The binder covers a broad surface on a YCII-related domain-containing protein from Corynebacterium, taking in two exposed stretches of strand and the helices beside them. It is a 94-residue minibinder with five strands and a helix. The structures and binding outcomes here all come from computational prediction, and none has been measured.

Target sequence: MAVLRFTALVPTAERAGLLDQFTNLADAMAARGTFSSAGITMVDSPAAGGPVDAQLRETYRMQHDEMDMEDAEVVDIEVTPHDYTGSINELAMWFARLLTPPATLPAEAALRENDELFEVADTYPWMVQVHP

Starting binder, the first template: GIQVNLKKFKDEDGDIIYEIMIGRIQGDETIFHGNLLFQFDDDEDDFDEDEFISIDLEDLDEDFDLEELEELFPPKIQKAIKIALKRYKRFVKQ

Computed backbone of the complex, before any changes:
């Protein structure tokens, strides 16, 4: 039934805004004919307090000078498209852009010379489970 | 197994953008962590339309061999995939 389940570390104050962003993107994609509609839900994640929660918090620290995200909780955001016939992975990539900011992309020479320069900090550290 | 997803598209400014998302296939689901967006400043690509490529690889966390990718991608894309895989491996080993 659910096709995409994002598990993300999000400040409590930002949950409603993030839900709105997912909902607005789903509505825009439906208006363009990508699918007839997509259901969006956000709930507290059962991963809270477990290994995934710890992993997301460590990812944030690695990206932010070992600082912790303040007042953060782990949420599940489920995307359920209807009448979608494209690649489910491609759909996940579209929604994932809401969790990762636009990157400053390296020049070709920089890409050849230093691998570490291409790490981009997430706005909200995340993972996604993709079900057919 | 490891799944590599590459998307190629043109942004609002006409720049050709690549996006790589790597995940692990587990049963009937795939689990992804993060993505990498980048562009090249040469003009070798003749952009015709958006492209999406999804490739399933063997699960080679310790012995990943990129030779499987050499026939599919130019060297600069292979390099970007290597960077994305290294980032993915760091994430999952935590």
């Amino acid at each position: 039934m659910a096709v995409l389940r994002f598990t993300a570390l999000v400040p409590t104050a930002e949950r409603a805004g993030l839900l709105d962003q997912f909902t607005n993107l789903a509505d825009a994609m439906a208006a363009r004919g990508t699918f007839s509609s997509a259901g969006i839900t956000m709930v507290d994640s059962p991963a809270a307090g477990g290994p995934v929660d710890a992993q997301l918090r460590e990812t944030y620290r690695m990206q932010h000078d070992e600082m912790d995200m303040e007042d953060a909780e782990v949420v599940d955001i489920e995307v359920t498209p209807h009448d979608y016939t494209g690649s489910i992975n491609e759909l996940a990539m579209w929604f994932a852009r809401l969790l990762t900011p636009p990157a400053t992309l390296p020049a070709e020479a920089a890409l050849r010379e230093n691998d570490e320069l291409f790490e981009v900090a997430d706005t909200y550290p995340w993972m996604v489970q993709v079900h057919p | 197994g490891i799944q590599v997803n590459l998307k190629k598209f043109k942004d609002e400014d006409g720049d050709i953008i690549y996006e790589i998302m790597i995940g692990r296939i587990q049963g009937d689901e795939t689990i992804f962590h993060g993505n990498l967006l980048f562009q090249f400043d040469d003009d070798e690509d003749d952009f015709d339309e958006d492209e999406f490529i999804s490739i399933d690889l063997e699960d080679l966390d310790e012995d990943f061999d990129l030779e499987e990718l050499e026939e599919l991608f130019p060297p600069k894309i292979q390099k970007a995939i290597k960077i994305a895989l290294k980032r993915y491996k760091r994430f999952v080993k935590q």

The first variant is Phe52Met, at a binder strand position that rests against target Ser87, Glu90 and Met93. Predicted binding is about the same, so the template stays. Methionine keeps the latter two contacts and trades Ser87 for Asn89, suggesting that a flexible hydrophobic chain can replace the ring.

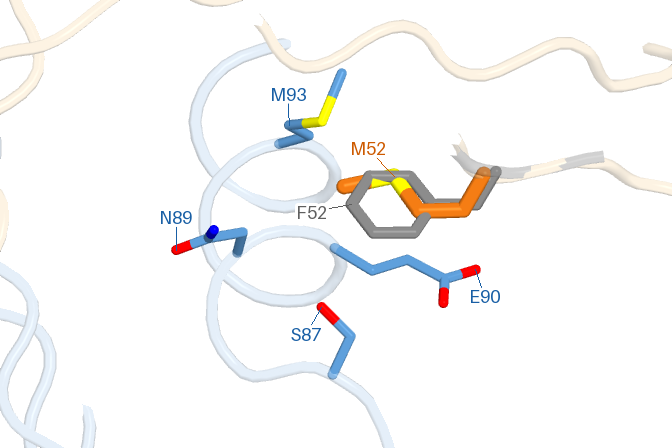
Phe52Met beside target Ser87, Asn89, Glu90 and Met93, with the old side chain gray, the new one orange and target residues blue. The close-ups each come from a single predicted structure, whose polar contacts are dashed; the text goes by what most predictions agree on, which may be fewer bonds.

Phe40Leu comes paired with Arg90Val. The binder's Phe40 has no consistent partner, while its Arg90 forms a salt bridge with target Glu119. The pair is expected neither to help nor to hurt and is dropped. Leucine reaches target Leu105 and valine grazes Met62, so either the bridge matters little or the changes offset each other.

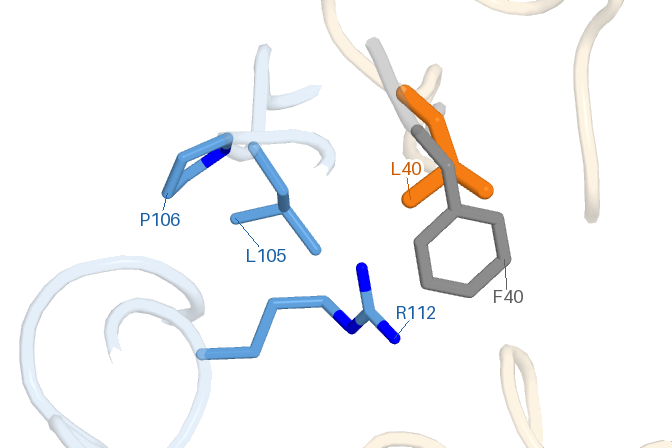
Phe40Leu near target Leu105, Pro106 and Arg112.

Phe91Trp changes a residue on the binder's helix that lies against target Gln55, Leu56 and Thr59. Predicted binding is stronger, and this becomes the template. Tryptophan touches Gln55 and Thr59, and binder Phe9 picks up target Trp94. The larger ring may cover this partly polar patch better, though the contacts alone do not establish that.

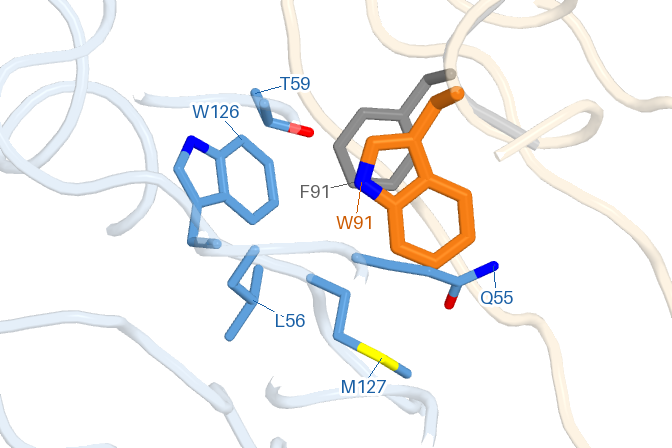
Phe91Trp with target Gln55, Leu56 and Thr59.

Next, Ile83Leu is combined with the reversion Trp91Phe. Ile83 sits against target Asp115 and Phe118, and Trp91 against Gln55 and Thr59. This is a poorer predicted binder and is discarded. Phenylalanine keeps both partners and adds a backbone hydrogen bond to Gln55, while leucine exchanges Phe118 for Leu105. Undoing the tryptophan probably costs something, but leucine may contribute too.

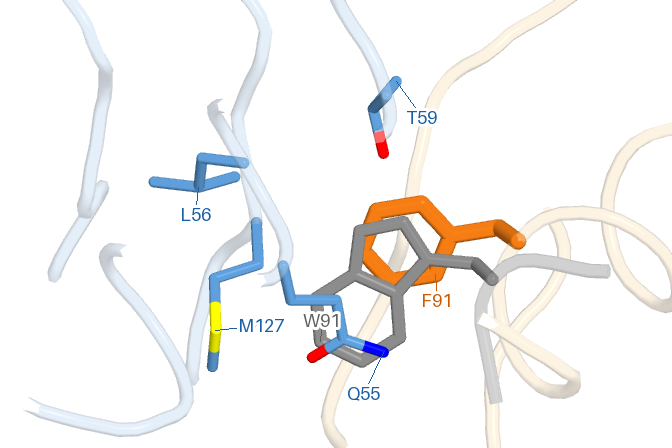
Trp91Phe with target Gln55, Leu56 and Thr59.

Ile20Thr and Arg90Gln alter a strand residue that just brushes target Met93 and the arginine that touches Met62 and pairs with Glu119. Together they are predicted to destabilize the complex, so neither is kept. Threonine still brushes Met93, glutamine hydrogen-bonds to Glu119, and binder Gln3 and Asn5 lose their hydrogen bonds to target Asn89. Since the valine variant tolerated losing the salt bridge, a disturbance of the binder's sheet by threonine is a plausible cause.

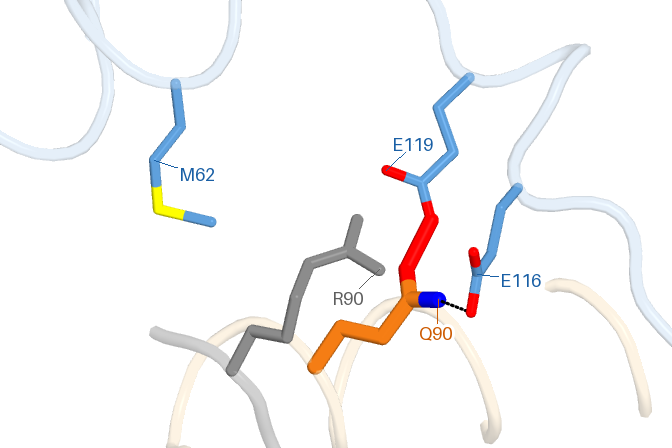
Arg90Gln near target Met62, Glu116 and Glu119.

Lys79Arg replaces a helix lysine that touches target Phe118, bonds to the Glu113 backbone and forms salt bridges with Glu113 and Asp115. Predicted binding hardly moves, and lysine stays. Arginine keeps Asp115 and Phe118 and bonds to the Arg112 backbone instead, apparently an even trade.

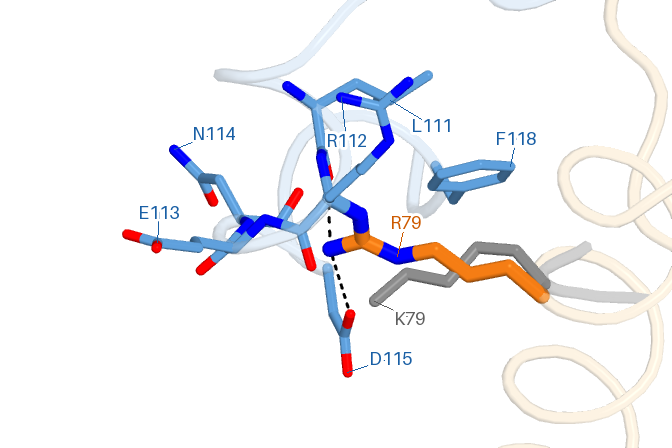
Lys79Arg among target Arg112, Glu113, Asp115 and Phe118.

In Leu37Phe, the original leucine lies against target Arg97 and Pro102 while its backbone pairs with Ala103. The variant is an equivalent predicted binder and is set aside. Phenylalanine preserves all of this and adds Pro101, so the site seems to accept a larger hydrophobic group without rewarding it.

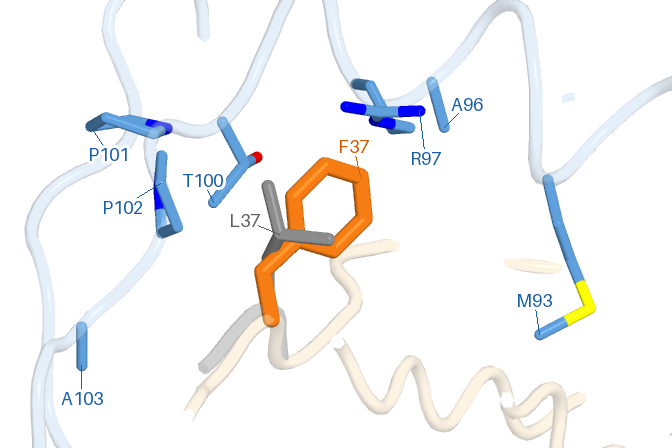
Leu37Phe with target Arg97, Pro101, Pro102 and Ala103.

Phe52Glu with Lys79Ile removes both the ring over target Ser87, Glu90 and Met93 and the charge facing Glu113 and Asp115. The predicted stability of the complex is little changed, and the template stands. Glutamate sits near the like-charged Glu90, and isoleucine touches Arg112 and Asp115. Binder Lys82 now pairs with Asp115, which may compensate.

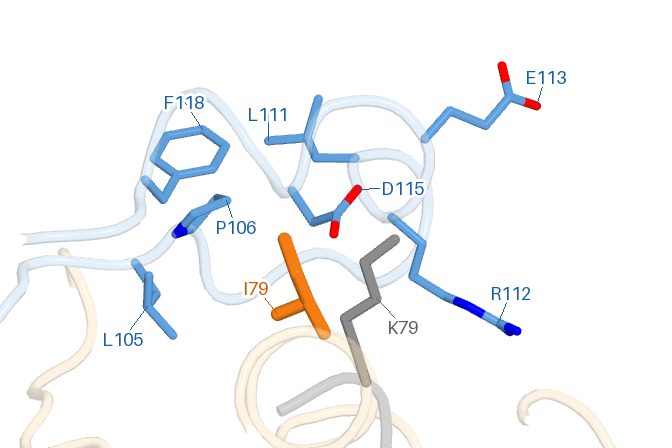
Lys79Ile near target Arg112, Glu113, Asp115 and Phe118.

Lys76Ser shortens a helix residue that only skims target Arg112. It makes no real difference to predicted binding and is not adopted. Serine settles against Arg112, but removing a positive charge there evidently offers little.

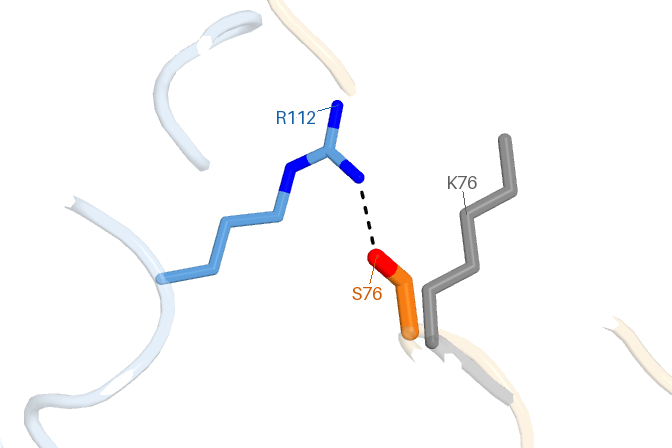
Lys76Ser beside target Arg112.

Ile83Tyr puts an aromatic ring where isoleucine meets target Asp115 and Phe118. The mutation is expected to hurt, so isoleucine remains. Tyrosine keeps both partners and hydrogen-bonds to the Asp115 backbone, but binder Met21 loses target Ala92 and Trp126. With leucine also appearing in a poorer variant, the site may prefer isoleucine's compact, branched shape.

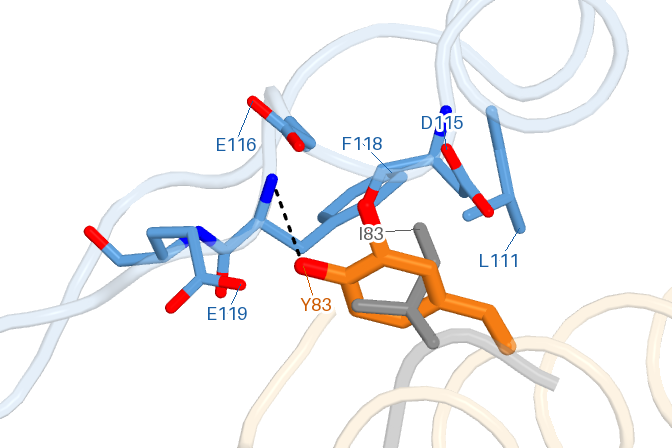
Ile83Tyr near target Asp115, Phe118 and Glu119.

Phe9Tyr arrives with Asp41Glu. Phe9 touches target Trp94 and Arg97, while Asp41 touches Pro106 and pairs through its backbone with Leu105. The combination is predicted to stabilize the complex, and both mutations enter the template. Their old contacts persist, the longer glutamate also reaches Thr104, and binder Glu12 gains a salt bridge with target Arg97. These additions may explain the gain, but neither mutation can be credited alone.

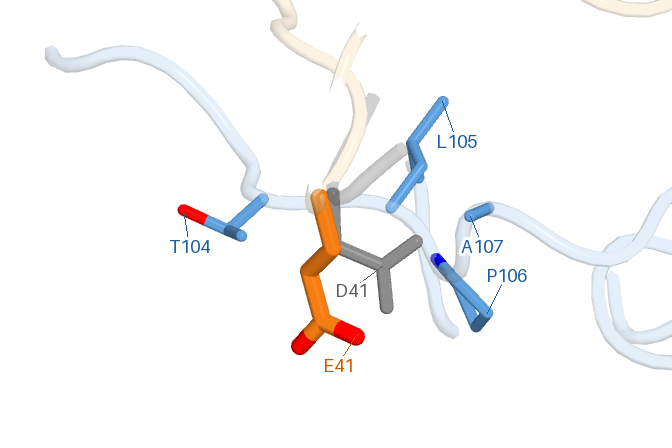
Asp41Glu along target Thr104, Leu105 and Pro106.

Lys7Asn and Asn35Ile are tried together. Lys7 stretches across target Glu90, Met93 and Trp94, forming a salt bridge with Glu90, while Asn35 hydrogen-bonds to Thr100 and touches Trp126. Predicted binding is weaker, and the pair is dropped. The new asparagine reaches only Met93, and isoleucine lies against Thr100 and Trp126. Lost reach at 7 or crowding at 35 could be responsible.

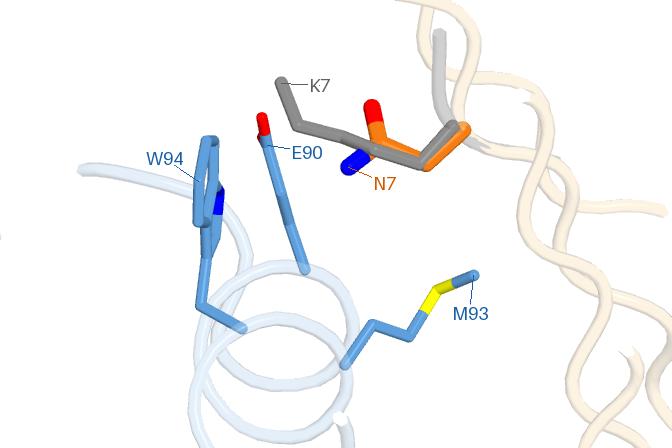
Lys7Asn facing target Glu90, Met93 and Trp94.

Asn35Ala trims that same loop residue between target Thr100 and Trp126. The result is a better predicted binder and becomes the template. Alanine gives up the Thr100 hydrogen bond but stays against Trp126, and neighboring binder Gly34 gains a backbone hydrogen bond with Trp126. A small side chain probably lets the loop settle against the target strand.

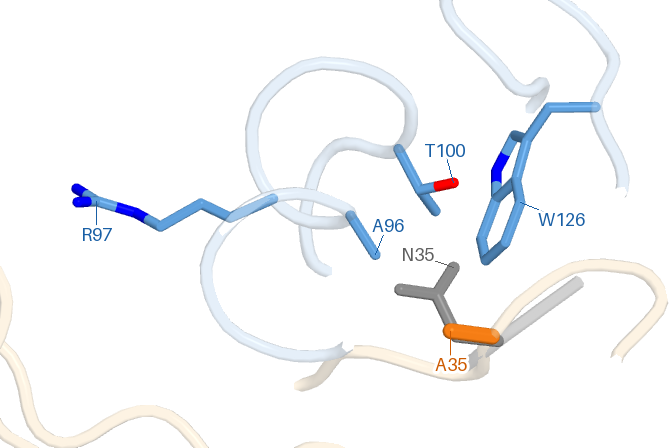
Asn35Ala near target Thr100 and Trp126.

Lys7Leu takes the charge off the residue that spans target Glu90, Met93 and Trp94. Predicted binding holds level, and lysine is retained. Leucine touches all three without a salt bridge, suggesting that nonpolar coverage can stand in for the charge.

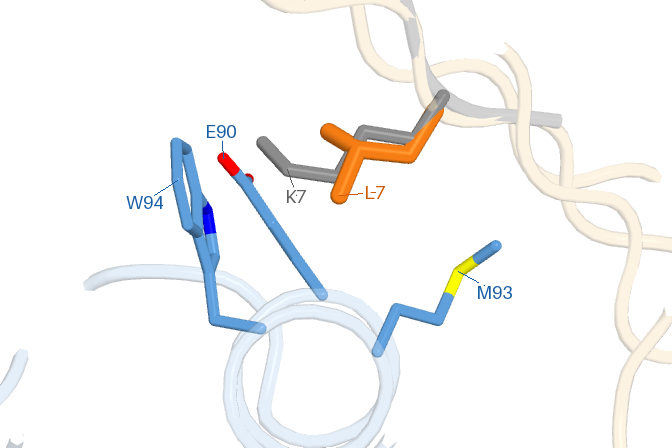
Lys7Leu facing target Glu90, Met93 and Trp94.

Thr30Ile and Gln39Arg change two strand residues. Thr30 pairs through its backbone with target Val130, and Gln39 does so with Ala103 and Leu105 while touching Thr104. The expected effect is neutral, and neither is carried forward. Both pairings survive, and arginine adds a hydrogen bond to Thr104. These positions probably work mainly through the backbone.

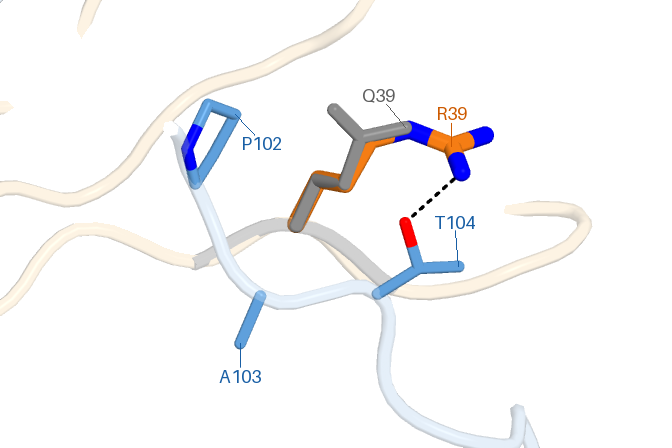
Gln39Arg beside target Pro102, Ala103 and Thr104.

Leu37Asp with Phe52His makes two hydrophobic sites polar. In this template Leu37 touches target Arg97, Thr100 and Pro102, and Phe52 covers Ser87, Glu90 and Met93. The complex is predicted to be destabilized, so the variant is discarded. Aspartate forms a salt bridge with Arg97 and keeps Pro102 and the Ala103 backbone pairing, while histidine touches only Glu90. Because position 52 tolerated glutamate in another pair, the loss of nonpolar surface at 37 is the likelier cause.

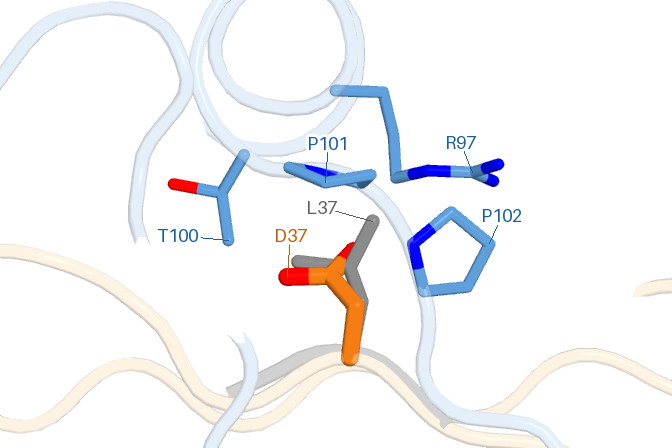
Leu37Asp with target Arg97, Thr100 and Pro102.

Glu29Thr shortens a strand residue that touches target Gln129 and His131 and hydrogen-bonds to the former. Predicted binding is essentially unchanged, and the template stays. Threonine touches both and bonds to His131 instead, so the charge seems dispensable.

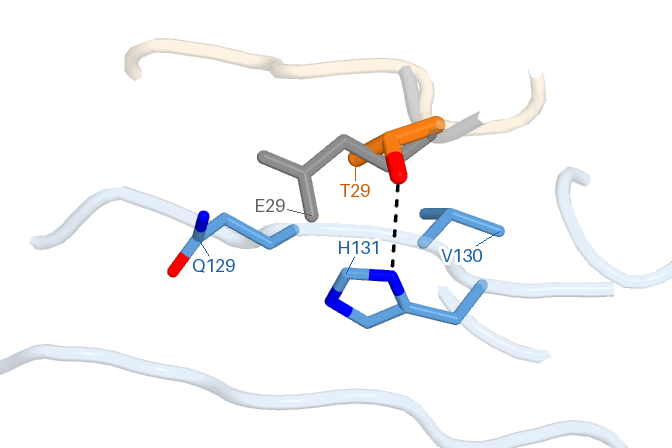
Glu29Thr alongside target Gln129, Val130 and His131.

The best design carries Phe9Tyr, Asn35Ala, Asp41Glu and Phe91Trp. It is a far better predicted binder than the start, with a confidently modelled interface.

Final binder: GIQVNLKKYKDEDGDIIYEIMIGRIQGDETIFHGALLFQFEDDEDDFDEDEFISIDLEDLDEDFDLEELEELFPPKIQKAIKIALKRYKRWVKQ

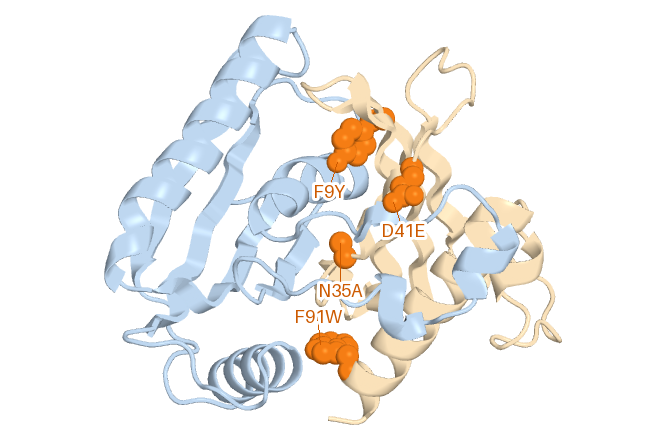
The final complex, with the target pale blue, the binder pale orange and the side chains that differ from the start as orange spheres.

Against this target, the predictions favor a binder that pairs its backbone with two strands: binder residues 30, 32 and 34 with target Val130, Val128 and Trp126, and residues 37, 39 and 41 with Ala103 and Leu105. Between those stretches they favor a small alanine at 35, followed by leucine or phenylalanine at 37. On the binder's helix they favor isoleucine at 83 against target Phe118 and tryptophan at 91 against Gln55. Position 7 appears to need enough length to cover target Met93 and Trp94, while Tyr9 and Glu41 are supported only as a pair.

The models tolerate varied side chains at binder positions 29, 30, 39, 76 and 79, and extra hydrogen bonds or salt bridges do not reliably improve predicted binding. The clearest thing to avoid is tyrosine at 83. Combined mutations also give reason for caution about a short polar residue at 7, threonine at 20, bulk at 35 and an acid at 37.